Client: My target is a PAS domain-containing protein from Rhodospirillales, with this sequence: MAEYKGIERRLVFRLLDYWEKKKNGRKMPALDDIKASELGDDWDWCFLILLGDEGENATFHHVGSLIWPTDRSPLVGKEVSSCAEESLIKQATRFMPRVLELGVPVSIGGECLDGGDKLLYRSTLMPLSSDDEFVDALFGGANCRKVTNK

The starting design is a 94-residue minibinder: MTYEEIEDLIEDVLEKIKEKYKDDKDVISRADRASFHAEDALMQIVDAKGGNKELKNLEHVREIVLYNVRKYFKGVDPKILEDVLKEFEGIFNQ

Folding the sequences together gives this model.
Amino acid sequence: MAEYKGIERRLVFRLLDYWEKKKNGRKMPALDDIKASELGDDWDWCFLILLGDEGENATFHHVGSLIWPTDRSPLVGKEVSSCAEESLIKQATRFMPRVLELGVPVSIGGECLDGGDKLLYRSTLMPLSSDDEFVDALFGGANCRKVTNK
Amino acid sequence: MTYEEIEDLIEDVLEKIKEKYKDDKDVISRADRASFHAEDALMQIVDAKGGNKELKNLEHVREIVLYNVRKYFKGVDPKILEDVLKEFEGIFNQ
């Protein structure tokens, strides 16, 4: 069966469209606007981060099982800075300071390592705010496929 | 053309190449990487335009696609490179 074309590459656009819709006239949505049920299958490629005061002490609130497999040590409740350097989730969160600085979504793609596999990936990281002024959470997503080797 | 329409066409070409060269994993890997990076470059253009998915400068799109094919097929048999270039070029001749 051929791979479904839109899921692995268009995830970023679907998440950005969702974020823009949930924004509903504000600068950015609140965390409570993000509904797992509305994202459906895409939820397994999503993650949420809670920020402490002034963006410090960022911790994972949700990490989708397709980004961080369930046979690994769970990330929920842990600091974003503690995740493995060679991982998809690390790449997807690498530009967190830039999202905080700009107050708008940042998307990236490229090649990365995750558990010894080389991946082609695309990701987005989007700001959330409960007061429409200060970023207090982040909504993100990433998907990938393995690089086909000889 | 929208980004999604171009992506669909690139992916259609990639699937044709995967079938034609199914016994050549190196060609398949190169085509996969060329397609992915071409699409990534086009998505960055969309992001730079504030999420506007309309790609009006099709010559620029063509240049990005063919650049990535040449980049990831560097050093490959010229007959194979020519064949793959023709397939991707076909996106823009229709």

What is the site like?

Consultant: The target offers a hydrophobic helical patch at V12, F13 and L16, beside strands carrying S107 to E111, L120 to R122, and R145. Its loops add R9, R10 and V147 to K150, so the site is rich in positive charge. The binder faces it with helices 1 and 2. All structures and effects here come from comparing computed models of the interface, not from measurement.

Client: How does E7->A in the binder affect the thermodynamic favourability of binding?

Consultant: It is predicted to be about the same. E7, in helix 1, lies against target R9 and forms a salt bridge with R10. Alanine keeps no steady contact, which suggests those interactions are dispensable here. The starting design remains the parent, meaning the best so far, on which the next design is built.

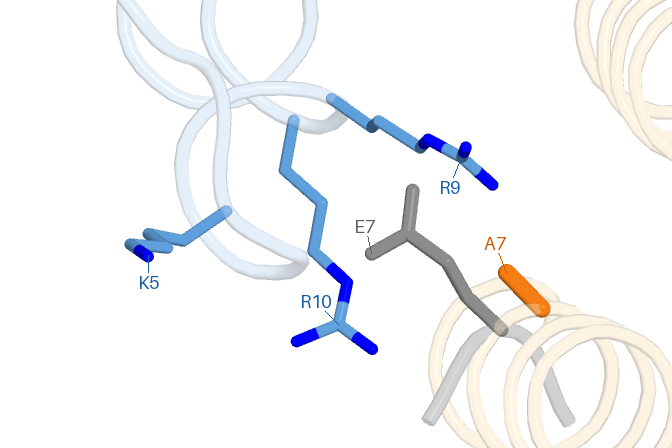
E7->A is shown near target K5, R9 and R10, with the old side chain gray, the new one orange and target residues blue. The close-ups each come from a single predicted structure, whose polar contacts are dashed; the text follows the consensus of the predictions, so the two can differ.

Client: Does E7->D sacrifice binding strength?

Consultant: No, predicted strength is roughly preserved. Aspartate keeps the charge on a shorter side chain, but this design cannot be placed reliably on the target, so whether it reaches target R10 is unclear. The parent keeps E7.

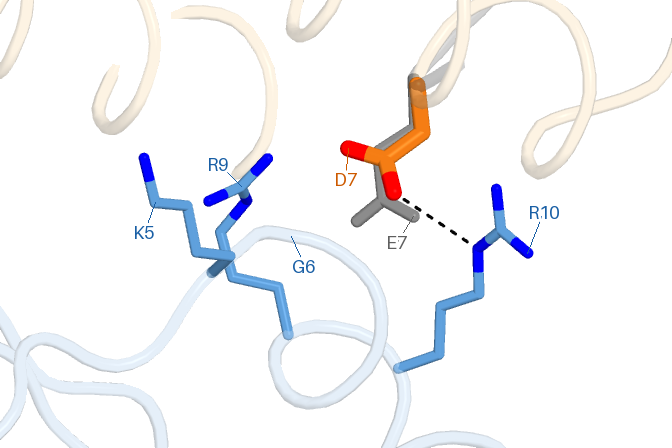
E7->D is shown with target K5, G6, R9 and R10.

Client: Assume Y3->I/R33->K is introduced. Is binding predicted to drop?

Consultant: Yes, it is predicted to drop, so the parent stands. Binder Y3 in helix 1 rests against target F13, and binder R33 in helix 2 pairs with target E111. Losing either the aromatic ring or arginine's broad charged group could matter, but the new arrangement is uncertain and neither substitution can be singled out.

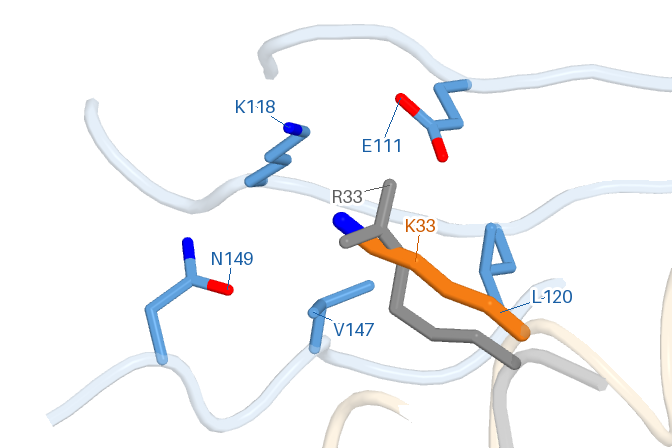
R33->K is shown among target E111, K118, L120, V147 and N149.

Client: Is binding diminished in the I28->V design?

Consultant: No, modelled binding is essentially undiminished. I28, in helix 2, only grazes target T148, so there may be little to lose by trimming it. The valine design has no dependable placement, and I28 stays.

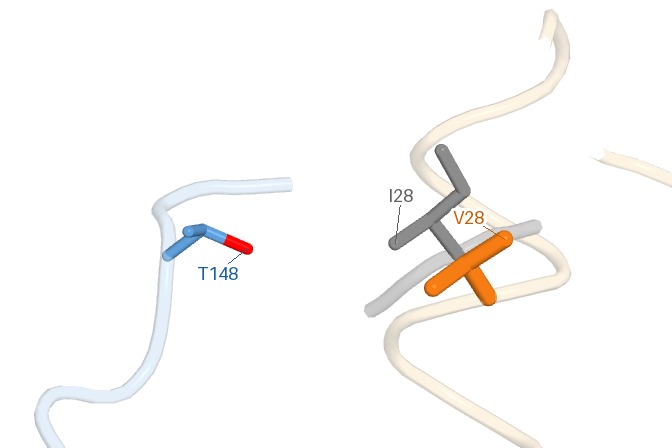
I28->V is shown beside target T148.

Client: Is E39->Q a gain-of-affinity substitution?

Consultant: No, predicted affinity is about unchanged. E39 in helix 2 forms a salt bridge with target R9, and glutamine has a similar shape without the charge. That charge seems nonessential, though how this design sits is unresolved. It is not carried forward.

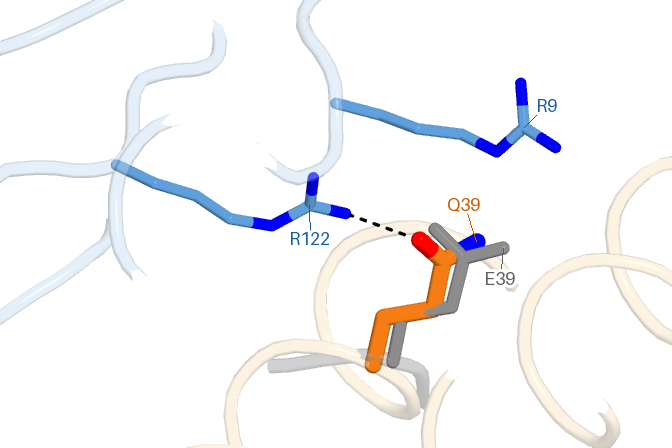
E39->Q is shown with target R9 and R122.

Client: How should D47->L rank against the parent?

Consultant: Far above it in predicted binding. D47, in helix 2, makes only glancing contact with target S107, whereas leucine settles against target F13. The likely explanation is that a nonpolar side chain suits this hydrophobic patch, where a carboxylate would give up water without good compensation. This design becomes the parent.

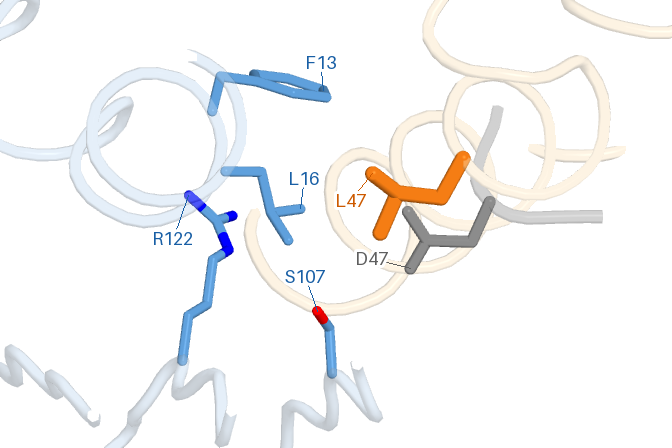
D47->L is shown with target F13, L16, S107 and R122.

Client: What does K25->L do to the favourability of binding?

Consultant: The prediction leaves it much the same. K25 in helix 2 lies along target N149 and K150, while leucine just brushes target T148. Elsewhere, binder Q44 gains a hydrogen bond to the backbone of target S107, but there is no net benefit, so K25 stays.

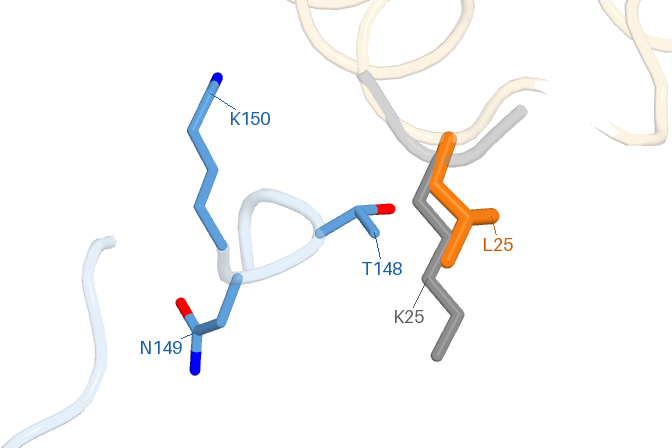
K25->L is shown near target T148, N149 and K150.

Client: Does E4->D/K53->M give up binding strength?

Consultant: Yes, predicted strength is sacrificed. In helix 1, residue 4 trades a backbone hydrogen bond with target R10 for a salt bridge, while binder D8 loses its own bridge to that arginine. Binder loop residue 53 touches target F13 as either lysine or methionine. Either substitution could be responsible, and neither is kept.

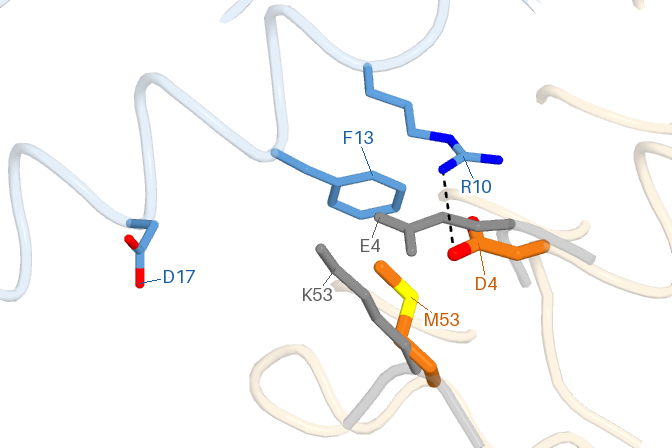
E4->D/K53->M is shown with target R10, F13 and D17.

Client: Suppose E4->Y/F36->W goes in. Is binding expected to fall?

Consultant: No, it is expected to rise, and this becomes the parent. The binder's new Y4 keeps the backbone hydrogen bond to target R10 and adds contact with target F13 and the target's own Y4. Binder D8 also meets target K5.

In helix 2, W36 retains phenylalanine's contacts with target L120, Y121 and R122. It leaves target G110, reaches R9 and R145, and hydrogen bonds to the Y121 backbone. Tryptophan's larger ring and NH donor plausibly suit this arginine-lined surface, but the gain belongs to the pair.

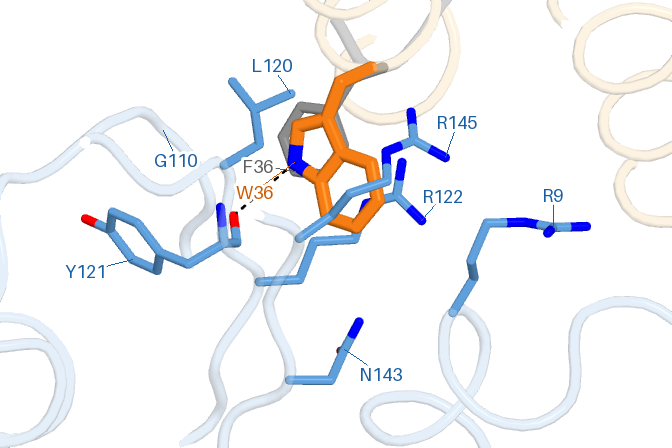
F36->W is shown amid target R9, L120, Y121, R122 and R145.

Client: Does Y4->F in the binder diminish binding?

Consultant: No, computed binding holds about level. Phenylalanine preserves the contacts with target R10 and F13. The contact with target Y4 disappears, as does that between binder D8 and target K5, so these and the hydroxyl appear to add little. The parent keeps tyrosine.

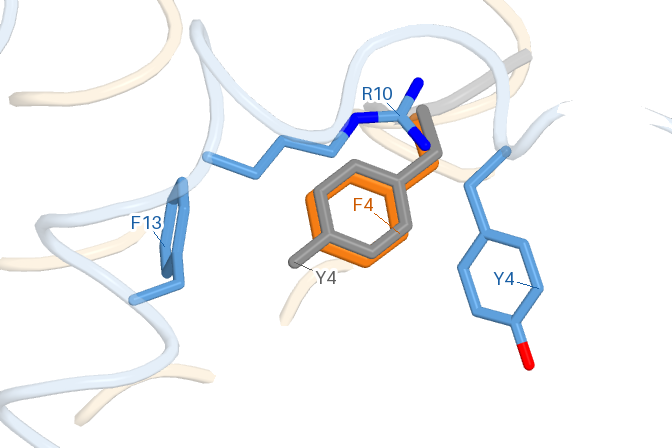
Binder Y4->F is shown with target Y4, R10 and F13.

Client: Does V65->I gain any affinity?

Consultant: No, affinity is predicted to stay about the same. This position is in helix 3, and neither side chain makes lasting contact with the target. V65 remains.

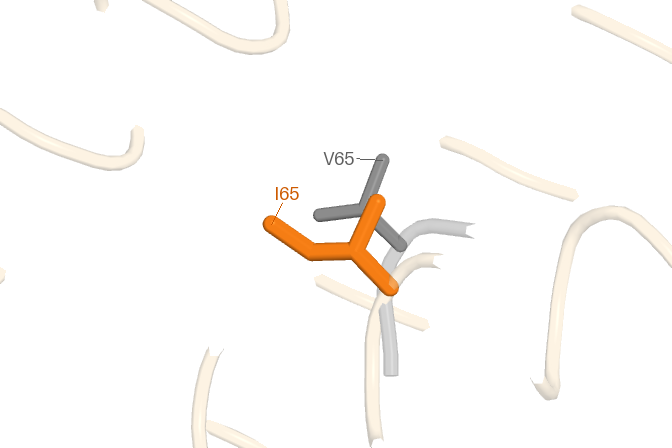
V65->I is shown with no target residue close enough to draw.

Client: Where does D8->V/L47->F rank relative to the parent?

Consultant: Far below it in predicted binding, so neither is kept. D8 in helix 1 forms salt bridges with target R9 and R10, while valine scarcely reaches R10. Binder Y4 loses its backbone hydrogen bond to target R10, and binder E7 and W36 lose interactions with target R9.

Meanwhile, F47 spreads across target V12, F13, L16 and S107, binder D40 bonds to the target G109 backbone, and binder K53 pairs with target D17. Added contacts evidently need not mean improvement. Disruption around the arginines may outweigh them, or phenylalanine may be too bulky; the pair cannot separate these explanations.

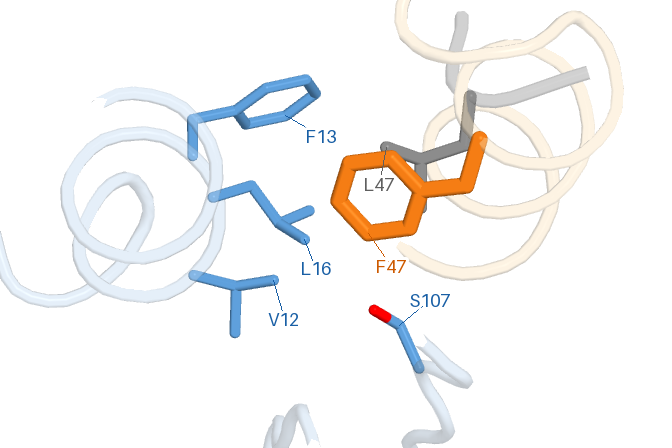
L47->F is shown with target V12, F13, L16 and S107.

Client: How does the favourability of binding respond to D32->E?

Consultant: It goes up in the prediction. D32 in helix 2 forms a salt bridge with target R145. Glutamate instead lies against target T148 and hydrogen bonds to both its side chain and backbone, probably helped by the extra methylene's reach. Binder D26 gains a bridge to target K150, while binder E11 loses one to target R9. This is now the parent.

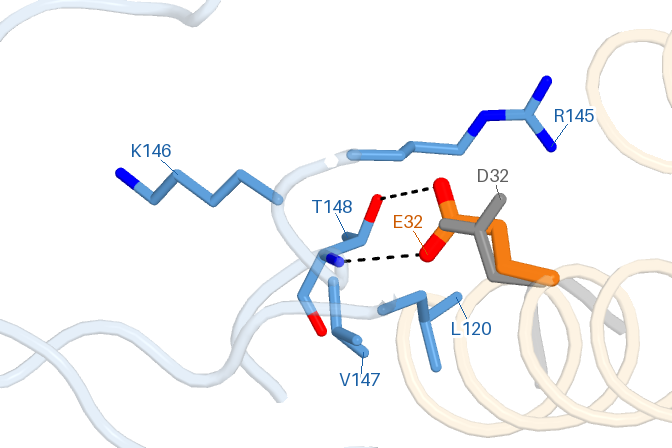
D32->E is shown near target R145, K146, V147 and T148.

Client: Does E32->Y cost binding strength?

Consultant: Yes, modelled strength falls. Tyrosine leans on target R145 and gives up the hydrogen bonds to T148. Binder K25 and I28 also lose contact with target T148, and binder D26 parts from target K150, although binder E11 regains target R9. Glutamate seems to hold this target loop better, and it stays.

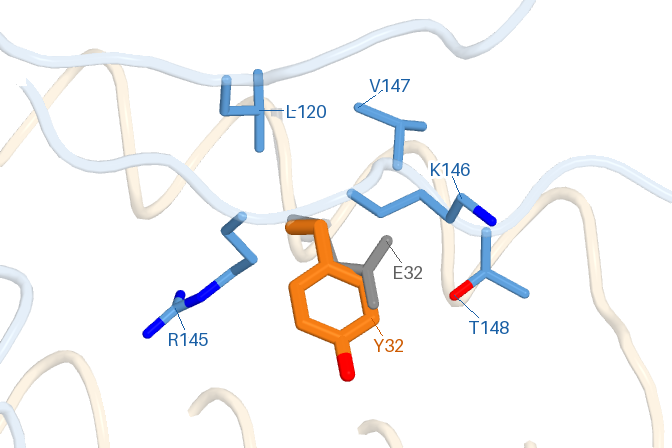
E32->Y is shown near target L120, R145 and T148.

Client: If W36->D/L47->P is introduced, is binding predicted to drop?

Consultant: Yes, it is predicted to drop sharply. D36 forms salt bridges with target R9, R122 and R145 and still touches L120, but loses tryptophan's broad packing and hydrogen bonds. P47 loses target F13, and proline may also distort helix 2. Binder E39 gains a bridge to target R145, while binder E7 and D8 lose theirs to target R9. Both substitutions are plausible culprits, and the parent stands.

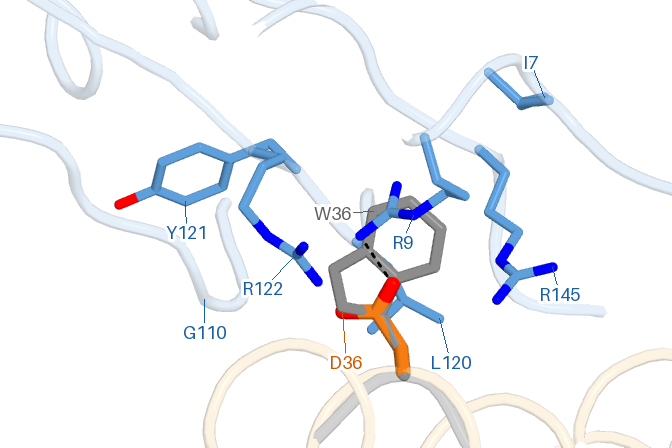
W36->D is shown among target R9, L120, Y121, R122 and R145.

Client: Is binding diminished with Y4->D in the binder?

Consultant: No, it is predicted to be about as strong. Aspartate loses target F13 but keeps the backbone hydrogen bond to target R10 and adds a salt bridge to it. Binder E11 also regains target R9. This tolerance hints that tryptophan matters more in the E4->Y/F36->W pair, without proving it. The parent retains Y4.

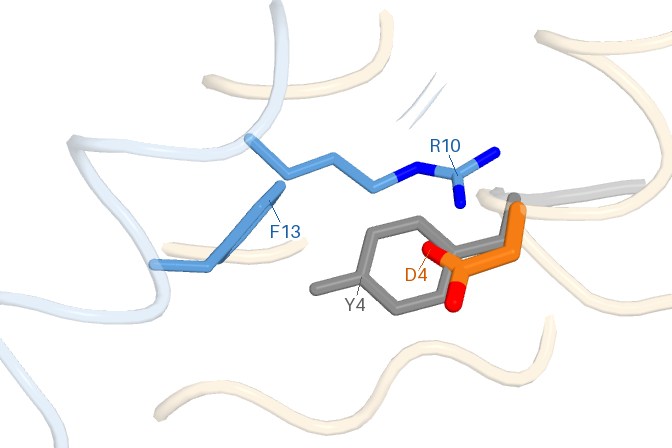
Binder Y4->D is shown beside target R10 and F13.

Client: Is W36->E a gain-of-affinity substitution?

Consultant: No, it reduces predicted affinity. Like aspartate, glutamate pairs with target R9, R122 and R145 and touches L120, but loses Y121. Other contacts shift both ways: binder L47 reaches target L16, for example, while binder H37 leaves target G110. With only this position changed, the inference is that charge pairing cannot replace tryptophan's packing and hydrogen bonding. W36 stays.

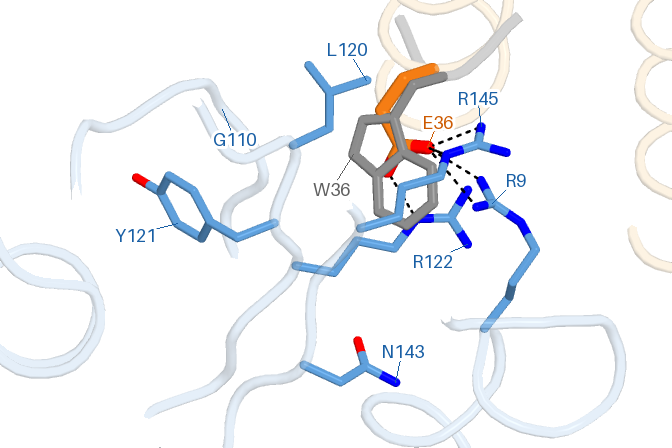
W36->E is shown with target R9, L120, Y121, R122 and R145.

Client: How should Y72->L be ranked against the parent?

Consultant: About level in predicted binding. Y72, in helix 3, only skims target E111, and leucine makes no stable contact. Binder H37 loses its contact with target G110 at no evident cost. The parent is unchanged.

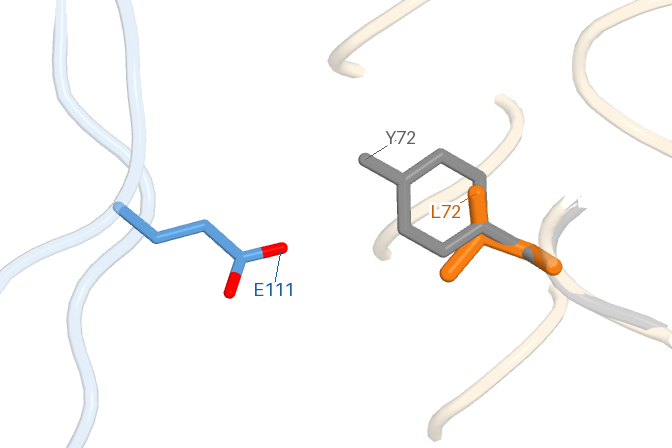
Y72->L is shown near target E111.

Client: Which design is best overall?

Consultant: The one carrying E4->Y/D32->E/F36->W/D47->L. Its predicted binding is far better than the starting design's, and its interface is modelled with confidence. Its sequence is: MTYYEIEDLIEDVLEKIKEKYKDDKDVISRAERASWHAEDALMQIVLAKGGNKELKNLEHVREIVLYNVRKYFKGVDPKILEDVLKEFEGIFNQ

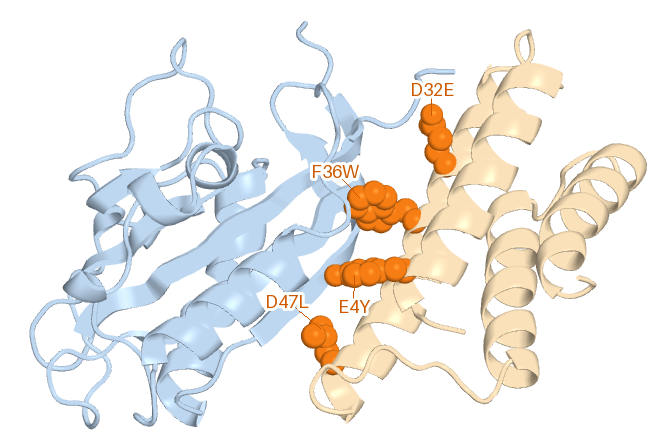
The whole final complex is shown with the target pale blue, the binder pale orange and side chains that differ from the start as orange spheres.

Client: So what does this target want from a binder?

Consultant: The predictions favour an interface carried by helix 2: leucine at 47 against target F13, tryptophan at 36 across target L120 to R122 and the neighbouring arginines, and glutamate at 32 hydrogen bonding to target T148. Binder Y3, M43 and V46 add nonpolar contact around target F13. In helix 1, acidic side chains meet target R9 and R10. Binder E7 appears dispensable in the starting design, while Y3, D8, R33 and K53 are prudent to keep, though the evidence for them comes only from paired substitutions.

Binder position 4 accepts aromatic or acidic side chains, and the substitutions at 25, 28, 39, 65 and 72 make little difference. The predictions disfavour an acid at 36 or 47, tyrosine at 32, and the pairs containing phenylalanine or proline at 47. Despite the site's positive charge, they favour fitting each side chain to its local surface over simply adding salt bridges.